# Nanobody recognition of a LytR/AlgR family response regulator

The target is a LytR/AlgR family response regulator transcription factor from Alteromonadales, and the sequence used here may represent a single domain of it. Its binding site combines two helical segments with loops and a short stretch of strand, presenting nonpolar side chains, charged groups and exposed backbone.

Target sequence: MREVELKTITLKGDNKNDEINAAPHHILFIKSSDNYCEITIQEGASTSRKLLRVSLSGLLKQLPEKTIILRCHRSYAVNLQNIQHYSGNAGGLQLSLHTIDIKIPVSRSYVKVIKDALSLIPKSC

Starting nanobody (VHH) sequence: QVQLVESGGGLVQPGGSLRLSCAASGISLALVRAGWYRQAPGKQRELVARSTRTGNTYYADSVKGRFTISRDNDKSTVYLQMNSLKPEDTAVYYCNIVIGLFPGGRGEESWGQGTQVTVSS

In silico complex, binder last:
């Protein structure tokens, strides 16, 4: 039995049949719109996207505290352990991920908390 | 460097209320687990309330329904609203935060100096 399989959790949406299973450390980022969250998950060499009808705040409350996934924008949360680079200034950042060619925005009010969080996480190399 | 300063303690009659404040500096509260602990004379320090980084809260059974932990990240302050106080709640109350709660992190703790709460019988 492997630790990865034991770490899979069930994330639940507002409706009783709306749920997904995911290993939290494989989540790359979450994008929300109105009533839904789209969760982008690393699955080996590829990614998958899963939908839940739940607020971003409601979804983040279900994640393990040690998985450092932070809201960085009204509509985004990001797993900071997957960040390759960031650019920008106090007015906003753009985050690049290692495994997918997409930029994740960090709005002005989140810049300080995201920079503080990145300073706490050991760099991979 | 993280510093925590508690305030709001004092003497209150049974049934009364107090609101404790913990001013934090040197860290964004959005990155921490925050909690209130208490220690009565001759007893071990015990958890009273905890607020996780992700917004979940936990309470000791002895205070459920009477105490509420909250935080204001913009003001860098953690609160404990204490209602329906009993003599058994008499203790020094301590603010605690834990940082480094990520894979491979050590979970470093910081503590305040404590504030005395006395509920006269």
């Amino acid at each position: 039995m492997r630790e990865v399989e034991l770490k899979t959790i069930t994330l639940k949406g507002d409706n009783k049949n709306d749920e997904i299973n995911a290993a939290p450390h494989h989540i790359l980022f979450i994008k929300s719109s109105d009533n839904y969250c789209e969760i982008t998950i690393q699955e080996g060499a590829s990614t998958s996207r899963k939908l839940l009808r739940v607020s971003l705040s409601g979804l983040l409350k279900q994640l393990p505290e040690k998985t450092i996934i932070l809201r960085c924008h009204r509509s985004y949360a990001v797993n900071l352990q997957n960040i390759q680079h960031y650019s920008g200034n106090a007015g906003g950042l753009q985050l690049s991920l290692h495994t997918i060619d997409i930029k994740i925005p960090v709005s002005r009010s989140y810049v300080k908390v995201i920079k503080d969080a990145l300073s706490l996480i050991p760099k991979s190399c | 460097q993280v510093q925590l300063v508690e305030s709001g303690g004092g003497l209150v009659q049974p049934g009364g209320s107090l609101r404790l404040s913990c001013a934090a500096s040197g860290i964004s509260l959005a990155l921490v687990r925050a909690g209130w602990y208490r220690q009565a004379p001759g007893k071990q320090r015990e958890l009273v309330a905890r607020s996780t980084r992700t917004g979940n809260t936990y309470y000791a059974d002895s205070v459920k329904g009477r105490f509420t932990i909250s935080r204001d990240n913009d003001k860098s302050t953690v609160y404990l609203q204490m209602n329906s106080l009993k003599p058994e709640d008499t203790a020094v109350y301590y603010c605690n935060i834990v940082i480094g709660l990520f894979p491979g992190g050590r979970g470093e703790e910081s503590w305040g100096q404590g504030t005395q709460v006395t509920v006269s019988s």

All structures and effects on binding described here are computed, with none measured by experiment.

The starting binder engages the site with all three of its complementarity-determining regions (CDRs). CDR1 lies against the target helix bearing Val113, Asp116 and Ala117. CDR2 meets the loop around target Glu65, which also forms a salt bridge with binder Arg33, and CDR3 reaches target Ile68, Leu120 and their neighbours. Each mutant is made from, and compared with, the working design, meaning the best design up to that point.

## CDR2 and CDR1 against the target's loop and helices

The first mutation, T54Y, replaces a CDR2 threonine that only grazes target Leu60, Lys61, Leu63 and Glu65. The mutant is expected to be a stronger binder and becomes the working design. Tyr54 rests against target Leu60 and Leu63 and hydrogen-bonds to the backbone of Thr67 and Ile69. A ring that covers nonpolar surface while delivering a hydroxyl to the main chain probably explains the gain. Elsewhere, binder Ile99 meets target Leu120, binder Leu31 leaves target Leu70, and binder Arg53 loses some contact with target Glu65.

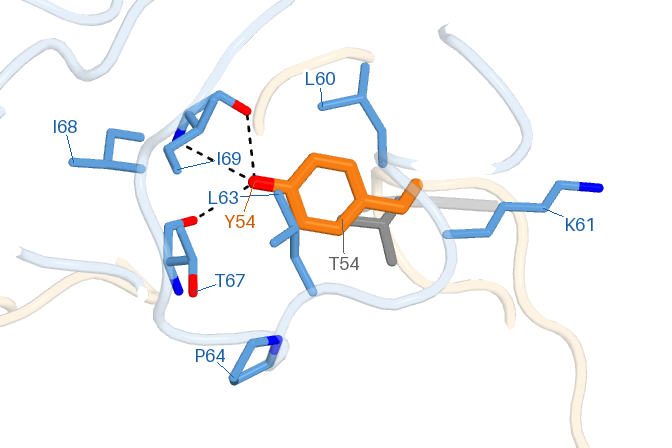
T54Y is shown with the old side chain in gray, the new one in orange, and target residues including Leu60, Leu63, Thr67 and Ile69 in blue. Only one of the repeated predictions is pictured each time, with dashes for its possible hydrogen bonds; only those that persist from model to model count as bonds in the text.

In CDR1, S28T adds a methyl group to a serine that now makes only glancing contact with target Val113 and Asp116. The modelled interface improves, and the mutation is carried forward. Thr28 fits against both residues and hydrogen-bonds to target Lys112 and Asp116. The methyl likely adds packing against the helix and helps orient the hydroxyl.

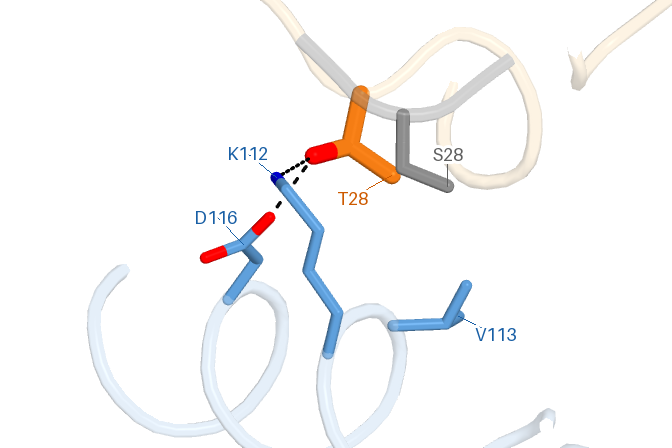
S28T is shown beside target Lys112, Val113 and Asp116.

Y58E puts an acid in place of a CDR2 tyrosine that has no persistent contact with the target. Predicted binding is essentially unchanged, so Tyr58 stays. Glu58 finds no partner either, which suggests that the position lies outside the interface.

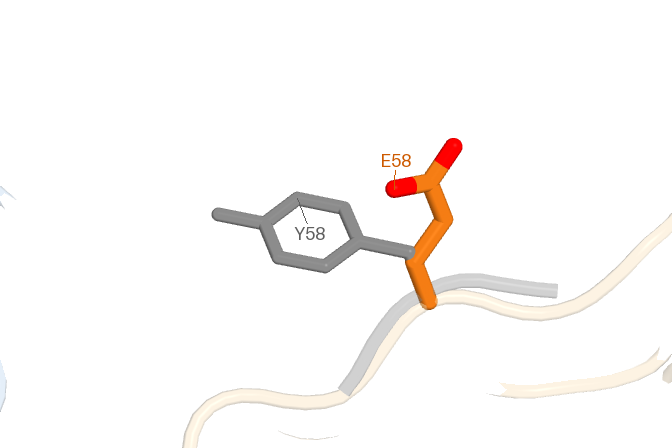
Y58E is shown with no target residue near enough to be drawn.

Y54D exchanges the tyrosine spanning target Leu60, Leu63 and the nearby backbone for aspartate. This is predicted to destabilize the complex and is not retained. Asp54 contacts target Leu60 and Lys61 but loses Leu63 and the hydrogen bonds to Thr67 and Ile69. It appears too short and too polar to replace the ring, even with a target lysine close by.

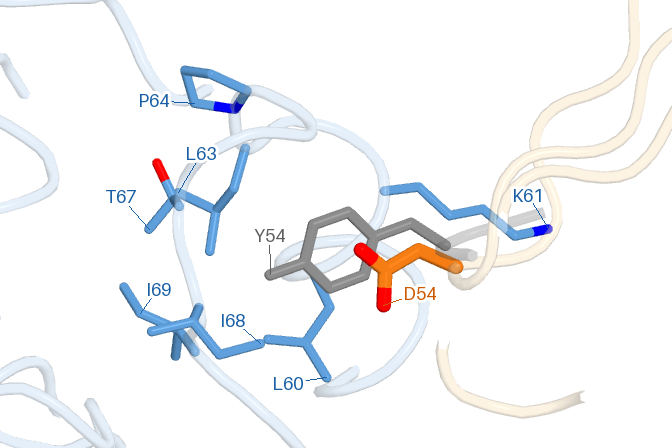
Y54D is shown among target Leu60, Lys61, Leu63, Thr67 and Ile69.

## Nonpolar contacts and the target's Glu65 loop

Binder Leu31 sits against target Val113, Asp116 and Ala117, and L31I moves its branch point closer to the backbone. The result is a poorer predicted binder, so leucine remains. Ile31 contacts target Ala117 and Leu120, while binder Thr28 loses its hydrogen bonds and its contact with target Val113. Because the two isomers are the same size, shape is the likely cause, with the altered fit disturbing a neighbour in CDR1.

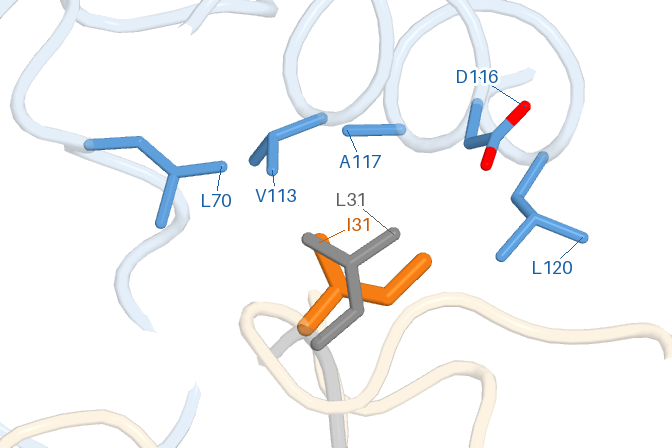
L31I is shown with target Val113, Asp116, Ala117 and Leu120.

In CDR3, L101V shortens a leucine that leans on target Glu65. The modelled interface is neither better nor worse, and the working design keeps Leu101. Val101 still reaches Glu65, so the extra carbon seems dispensable. Binder Arg33 loses its packing with that glutamate, while binder Pro103 gains contact with target Lys66.

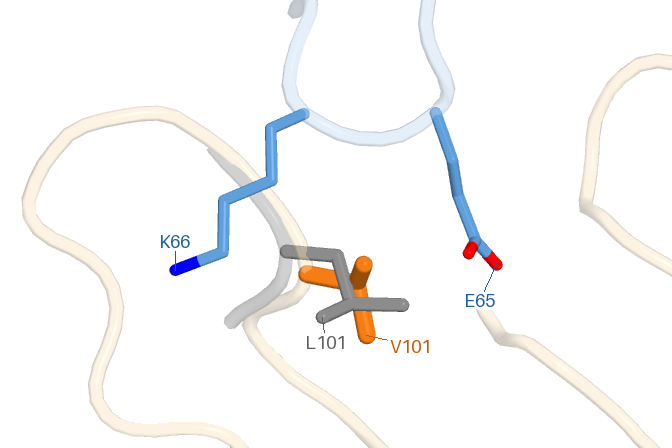
L101V is shown next to target Glu65 and Lys66.

Y54P introduces proline where binder Tyr54 covers target Leu60 and Leu63 and bonds to the backbone of Thr67 and Ile69. The mutant is expected to be a weaker binder and is set aside. Pro54 merely brushes target Leu60, Lys61 and Glu65. Its compact ring has neither the reach nor the hydroxyl of tyrosine, and new contacts from binder Arg53 to target Glu65 and Leu70 apparently fail to compensate.

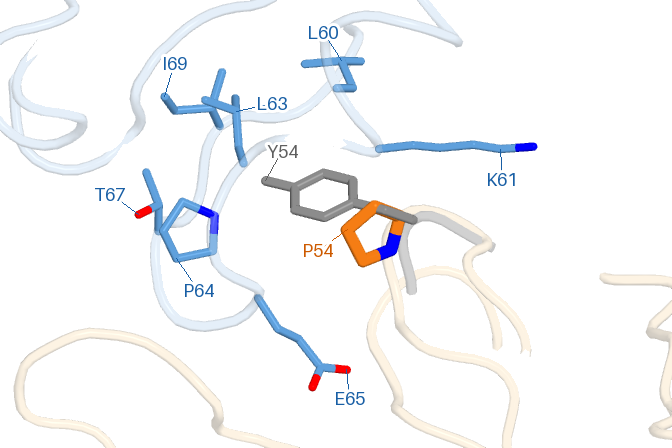
Y54P is shown with target Leu60, Lys61, Leu63, Glu65, Thr67 and Ile69.

R53D reverses the charge of a CDR2 arginine that hydrogen-bonds to the backbone of target Glu65 and Thr67. The modelled interface deteriorates sharply, and the mutation is dropped. Asp53 has no lasting target contact. Binder Tyr54 also loses its bond to target Thr67, and binder Arg33 and Leu101 no longer pack against target Glu65, although CDR3 gains contacts with target Lys66. Aspartate cannot donate hydrogen bonds to backbone carbonyls and may be repelled by Glu65, which would explain the wider disruption.

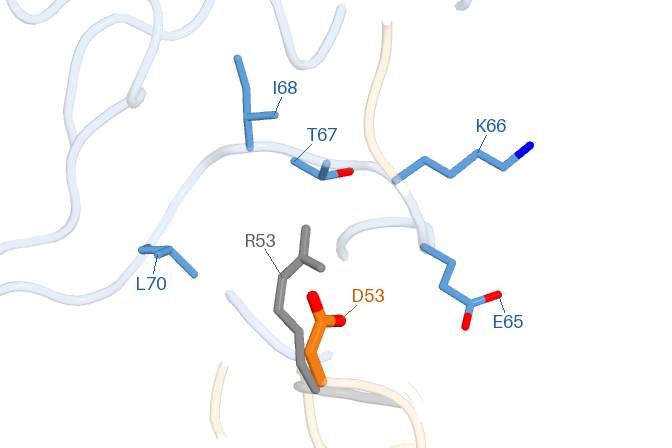
R53D is shown facing target Glu65, Lys66, Thr67, Ile68 and Leu70.

## The CDR3 patch and its flanking contacts

F102Y adds a hydroxyl to the CDR3 ring that nestles among target Ile68, Leu120, Ile121 and Pro122. The predicted stability of the complex stays about level, and Phe102 is kept. Tyr102 has the same partners, suggesting that the ring is what matters. Other contacts are traded: binder Tyr54 and Gly105 gain target Lys61 and Lys66, respectively, while binder Thr28 and Ile99 lose target Lys112 and Leu120.

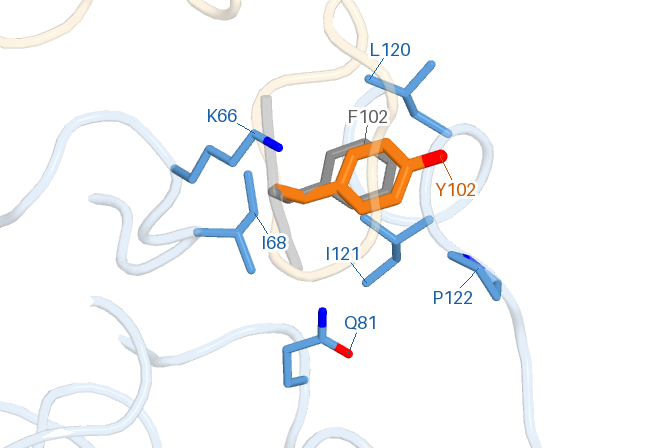
F102Y is shown amid target Ile68, Leu120, Ile121 and Pro122.

In CDR2, Asn56 hydrogen-bonds to the backbone of target Lys61, and N56D turns its amide into a carboxylate. This mutant is a poorer predicted binder and goes no further. Asp56 loses the bond and keeps only faint contact with Lys61. An acid near a lysine may look attractive, but the partner here is the main chain, which probably needs the donor that the amide supplies.

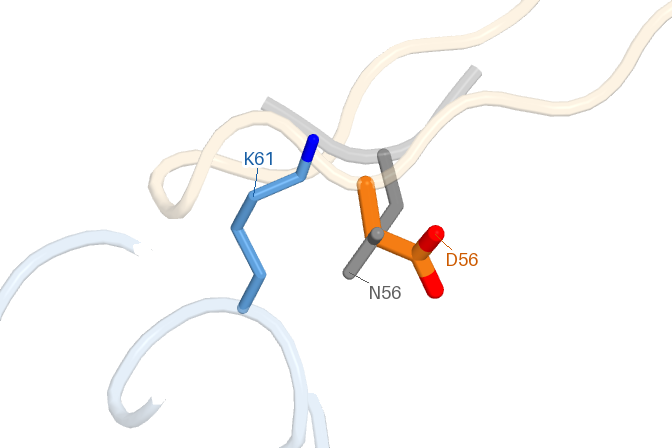
N56D is shown alongside target Lys61.

L31Y places an aromatic ring where the CDR1 leucine meets target Val113, Asp116 and Ala117. A much weaker binder is expected, and Leu31 stays. Tyr31 contacts target Asp116, Ala117 and Leu120 but gives up Val113. Binder Thr28 loses its bond to target Lys112 and its packing with Asp116, and binder Ile99 parts from target Leu120. Like isoleucine, tyrosine shifts toward Leu120, and its greater bulk plausibly makes the misfit more costly.

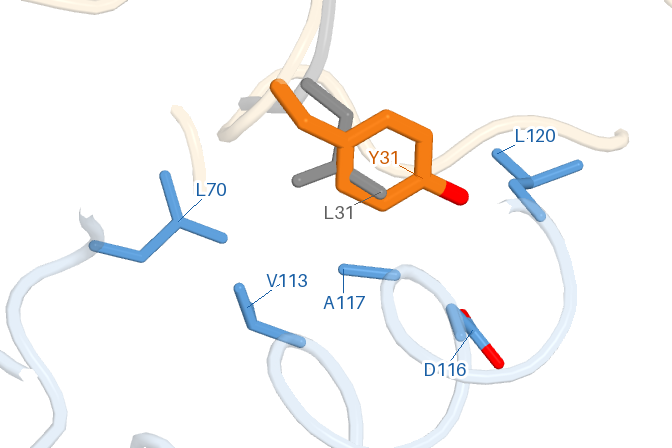
L31Y is shown against target Val113, Asp116, Ala117 and Leu120.

P103Q replaces a CDR3 proline that lies against target Gln81 and hydrogen-bonds to it through the binder backbone. The mutation is predicted to destabilize the complex and is discarded. Gln103 makes no sustained contact, and neighbouring binder Phe102 loses target Pro122. A flexible, polar side chain may be less able than a ring to seat this part of the loop.

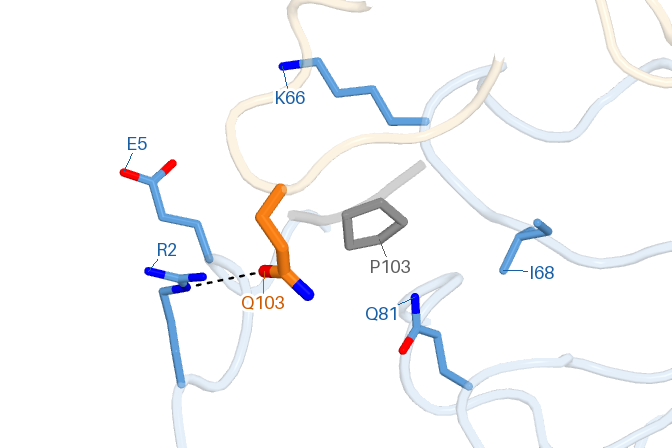
P103Q is shown with target residues including Lys66, Ile68 and Gln81.

With F102R, arginine takes the place of the ring lodged among target Ile68, Leu120, Ile121 and Pro122. The modelled interface deteriorates, so the working design is unchanged. Arg102 only skims Leu120 and Pro122, while binder Leu101 moves from target Glu65 to Ile68, Ala117 and Leu120. The nonpolar patch presumably disfavours a buried charge, and the leucine seems to fill in only partly.

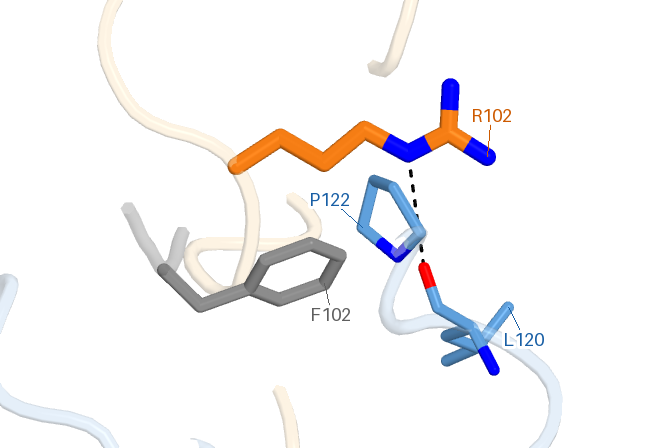
F102R is shown near target Leu120 and Pro122, with the old binder superimposed on the new pose.

## Along the target segment from Leu60 to Leu70

R53K substitutes lysine for the CDR2 arginine bonded to the backbone of target Glu65 and Thr67. The change is predicted to stabilize the complex, and it joins S28T/T54Y in the working design. Lys53 preserves those hydrogen bonds and adds contact with target Leu70. It remains a positively charged donor, unlike aspartate, and its slimmer end may let it settle more closely than arginine does.

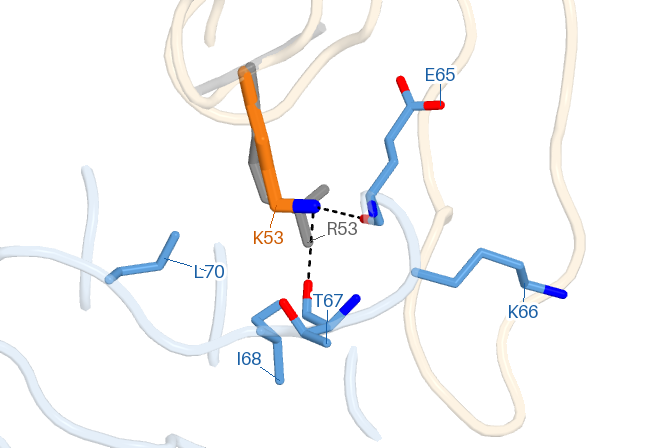
R53K is shown beside target Glu65, Thr67 and Leu70.

Binder Tyr54 now contacts target Leu60, Leu63 and Ile69, with hydrogen bonds to Thr67 and the Ile69 backbone. Y54L gives this position a purely aliphatic side chain. The mutant is a poorer predicted binder and is not adopted. Leu54 touches target Leu63 and Thr67 but forms no hydrogen bonds, so hydrophobicity without tyrosine's length and polar tip appears insufficient.

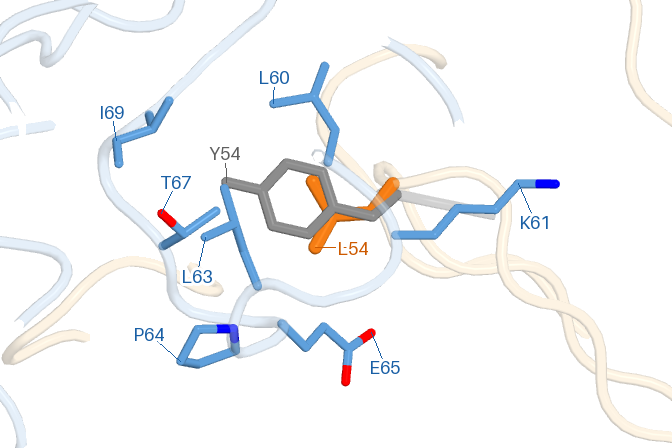
Y54L is shown among target Leu60, Leu63, Thr67 and Ile69.

P103Y alters the CDR3 proline, which at this stage rests on target Lys66 and Thr67 and bonds through its backbone to Gln81. The mutant is expected to bind about as well as the working design, which keeps Pro103. Tyr103 retains the Gln81 bond, contacts target Val4 and Lys66, and forms a main-chain hydrogen bond with the Lys66 backbone. Proline's rigidity therefore seems unnecessary when another residue supplies packing, as tyrosine does and glutamine does not.

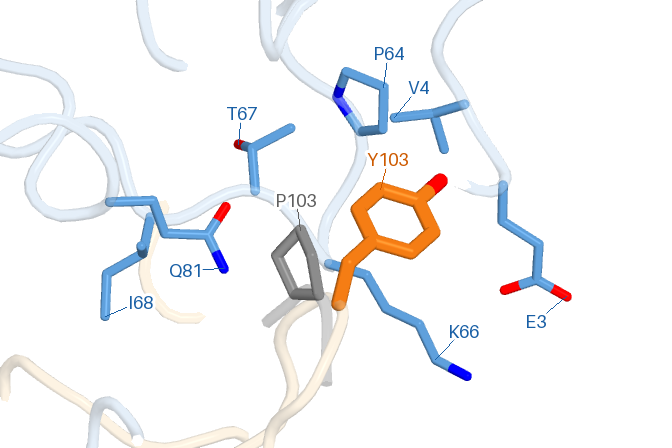
P103Y is shown with target Val4, Lys66, Thr67 and Gln81.

Y54T restores the starting threonine in place of the tyrosine that engages target Leu60, Leu63, Thr67 and Ile69. The reversion is expected to give a weaker binder, so Tyr54 stays. Thr54 reaches only target Leu60 and makes no hydrogen bonds to the target. The advantage of the longer side chain thus appears to persist alongside binder Thr28 and Lys53.

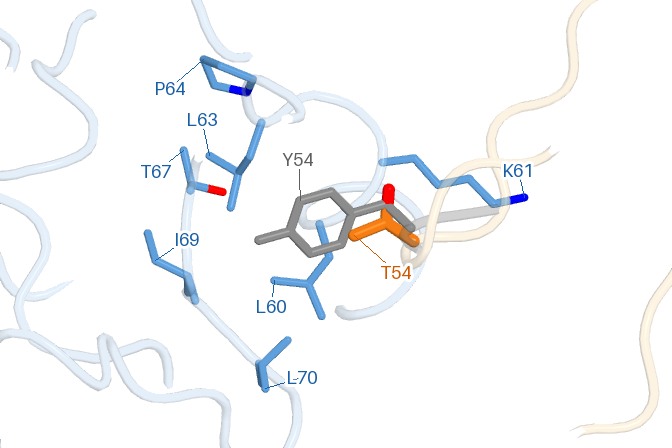
Y54T is shown near target Leu60, Leu63, Thr67 and Ile69.

## The interface as a whole

The best design overall is S28T/R53K/T54Y. It is a far better predicted binder than the starting nanobody, and its interface is modelled with confidence.

Final nanobody sequence: QVQLVESGGGLVQPGGSLRLSCAASGITLALVRAGWYRQAPGKQRELVARSTKYGNTYYADSVKGRFTISRDNDKSTVYLQMNSLKPEDTAVYYCNIVIGLFPGGRGEESWGQGTQVTVSS

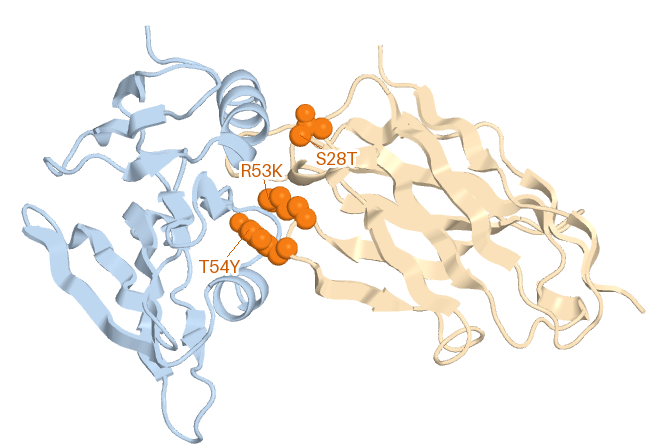
The final complex is shown with the target in pale blue, the binder in pale orange and the side chains of S28T/R53K/T54Y as orange spheres.

The predictions favor a CDR2 that hydrogen-bonds to the target's exposed backbone while covering the leucines beside it. Binder position 54 does best with tyrosine, which serves both purposes, whereas threonine, aspartate, proline and leucine fall short. Position 53 favors a long, positively charged donor, with lysine ahead of arginine, and position 56 favors a neutral amide. Aspartate is best avoided at all three, especially at 53.

Against the target helix bearing Val113 and Asp116, the models prefer threonine at binder position 28 and leucine at 31, where isoleucine's earlier branching is costly and tyrosine's bulk much more so. In CDR3, they favor an aromatic ring over arginine at 102, facing target Ile68, Leu120 and Ile121, and proline or tyrosine over glutamine at 103. Binder positions 58 and 101 tolerate the mutations tried, with no predicted gain.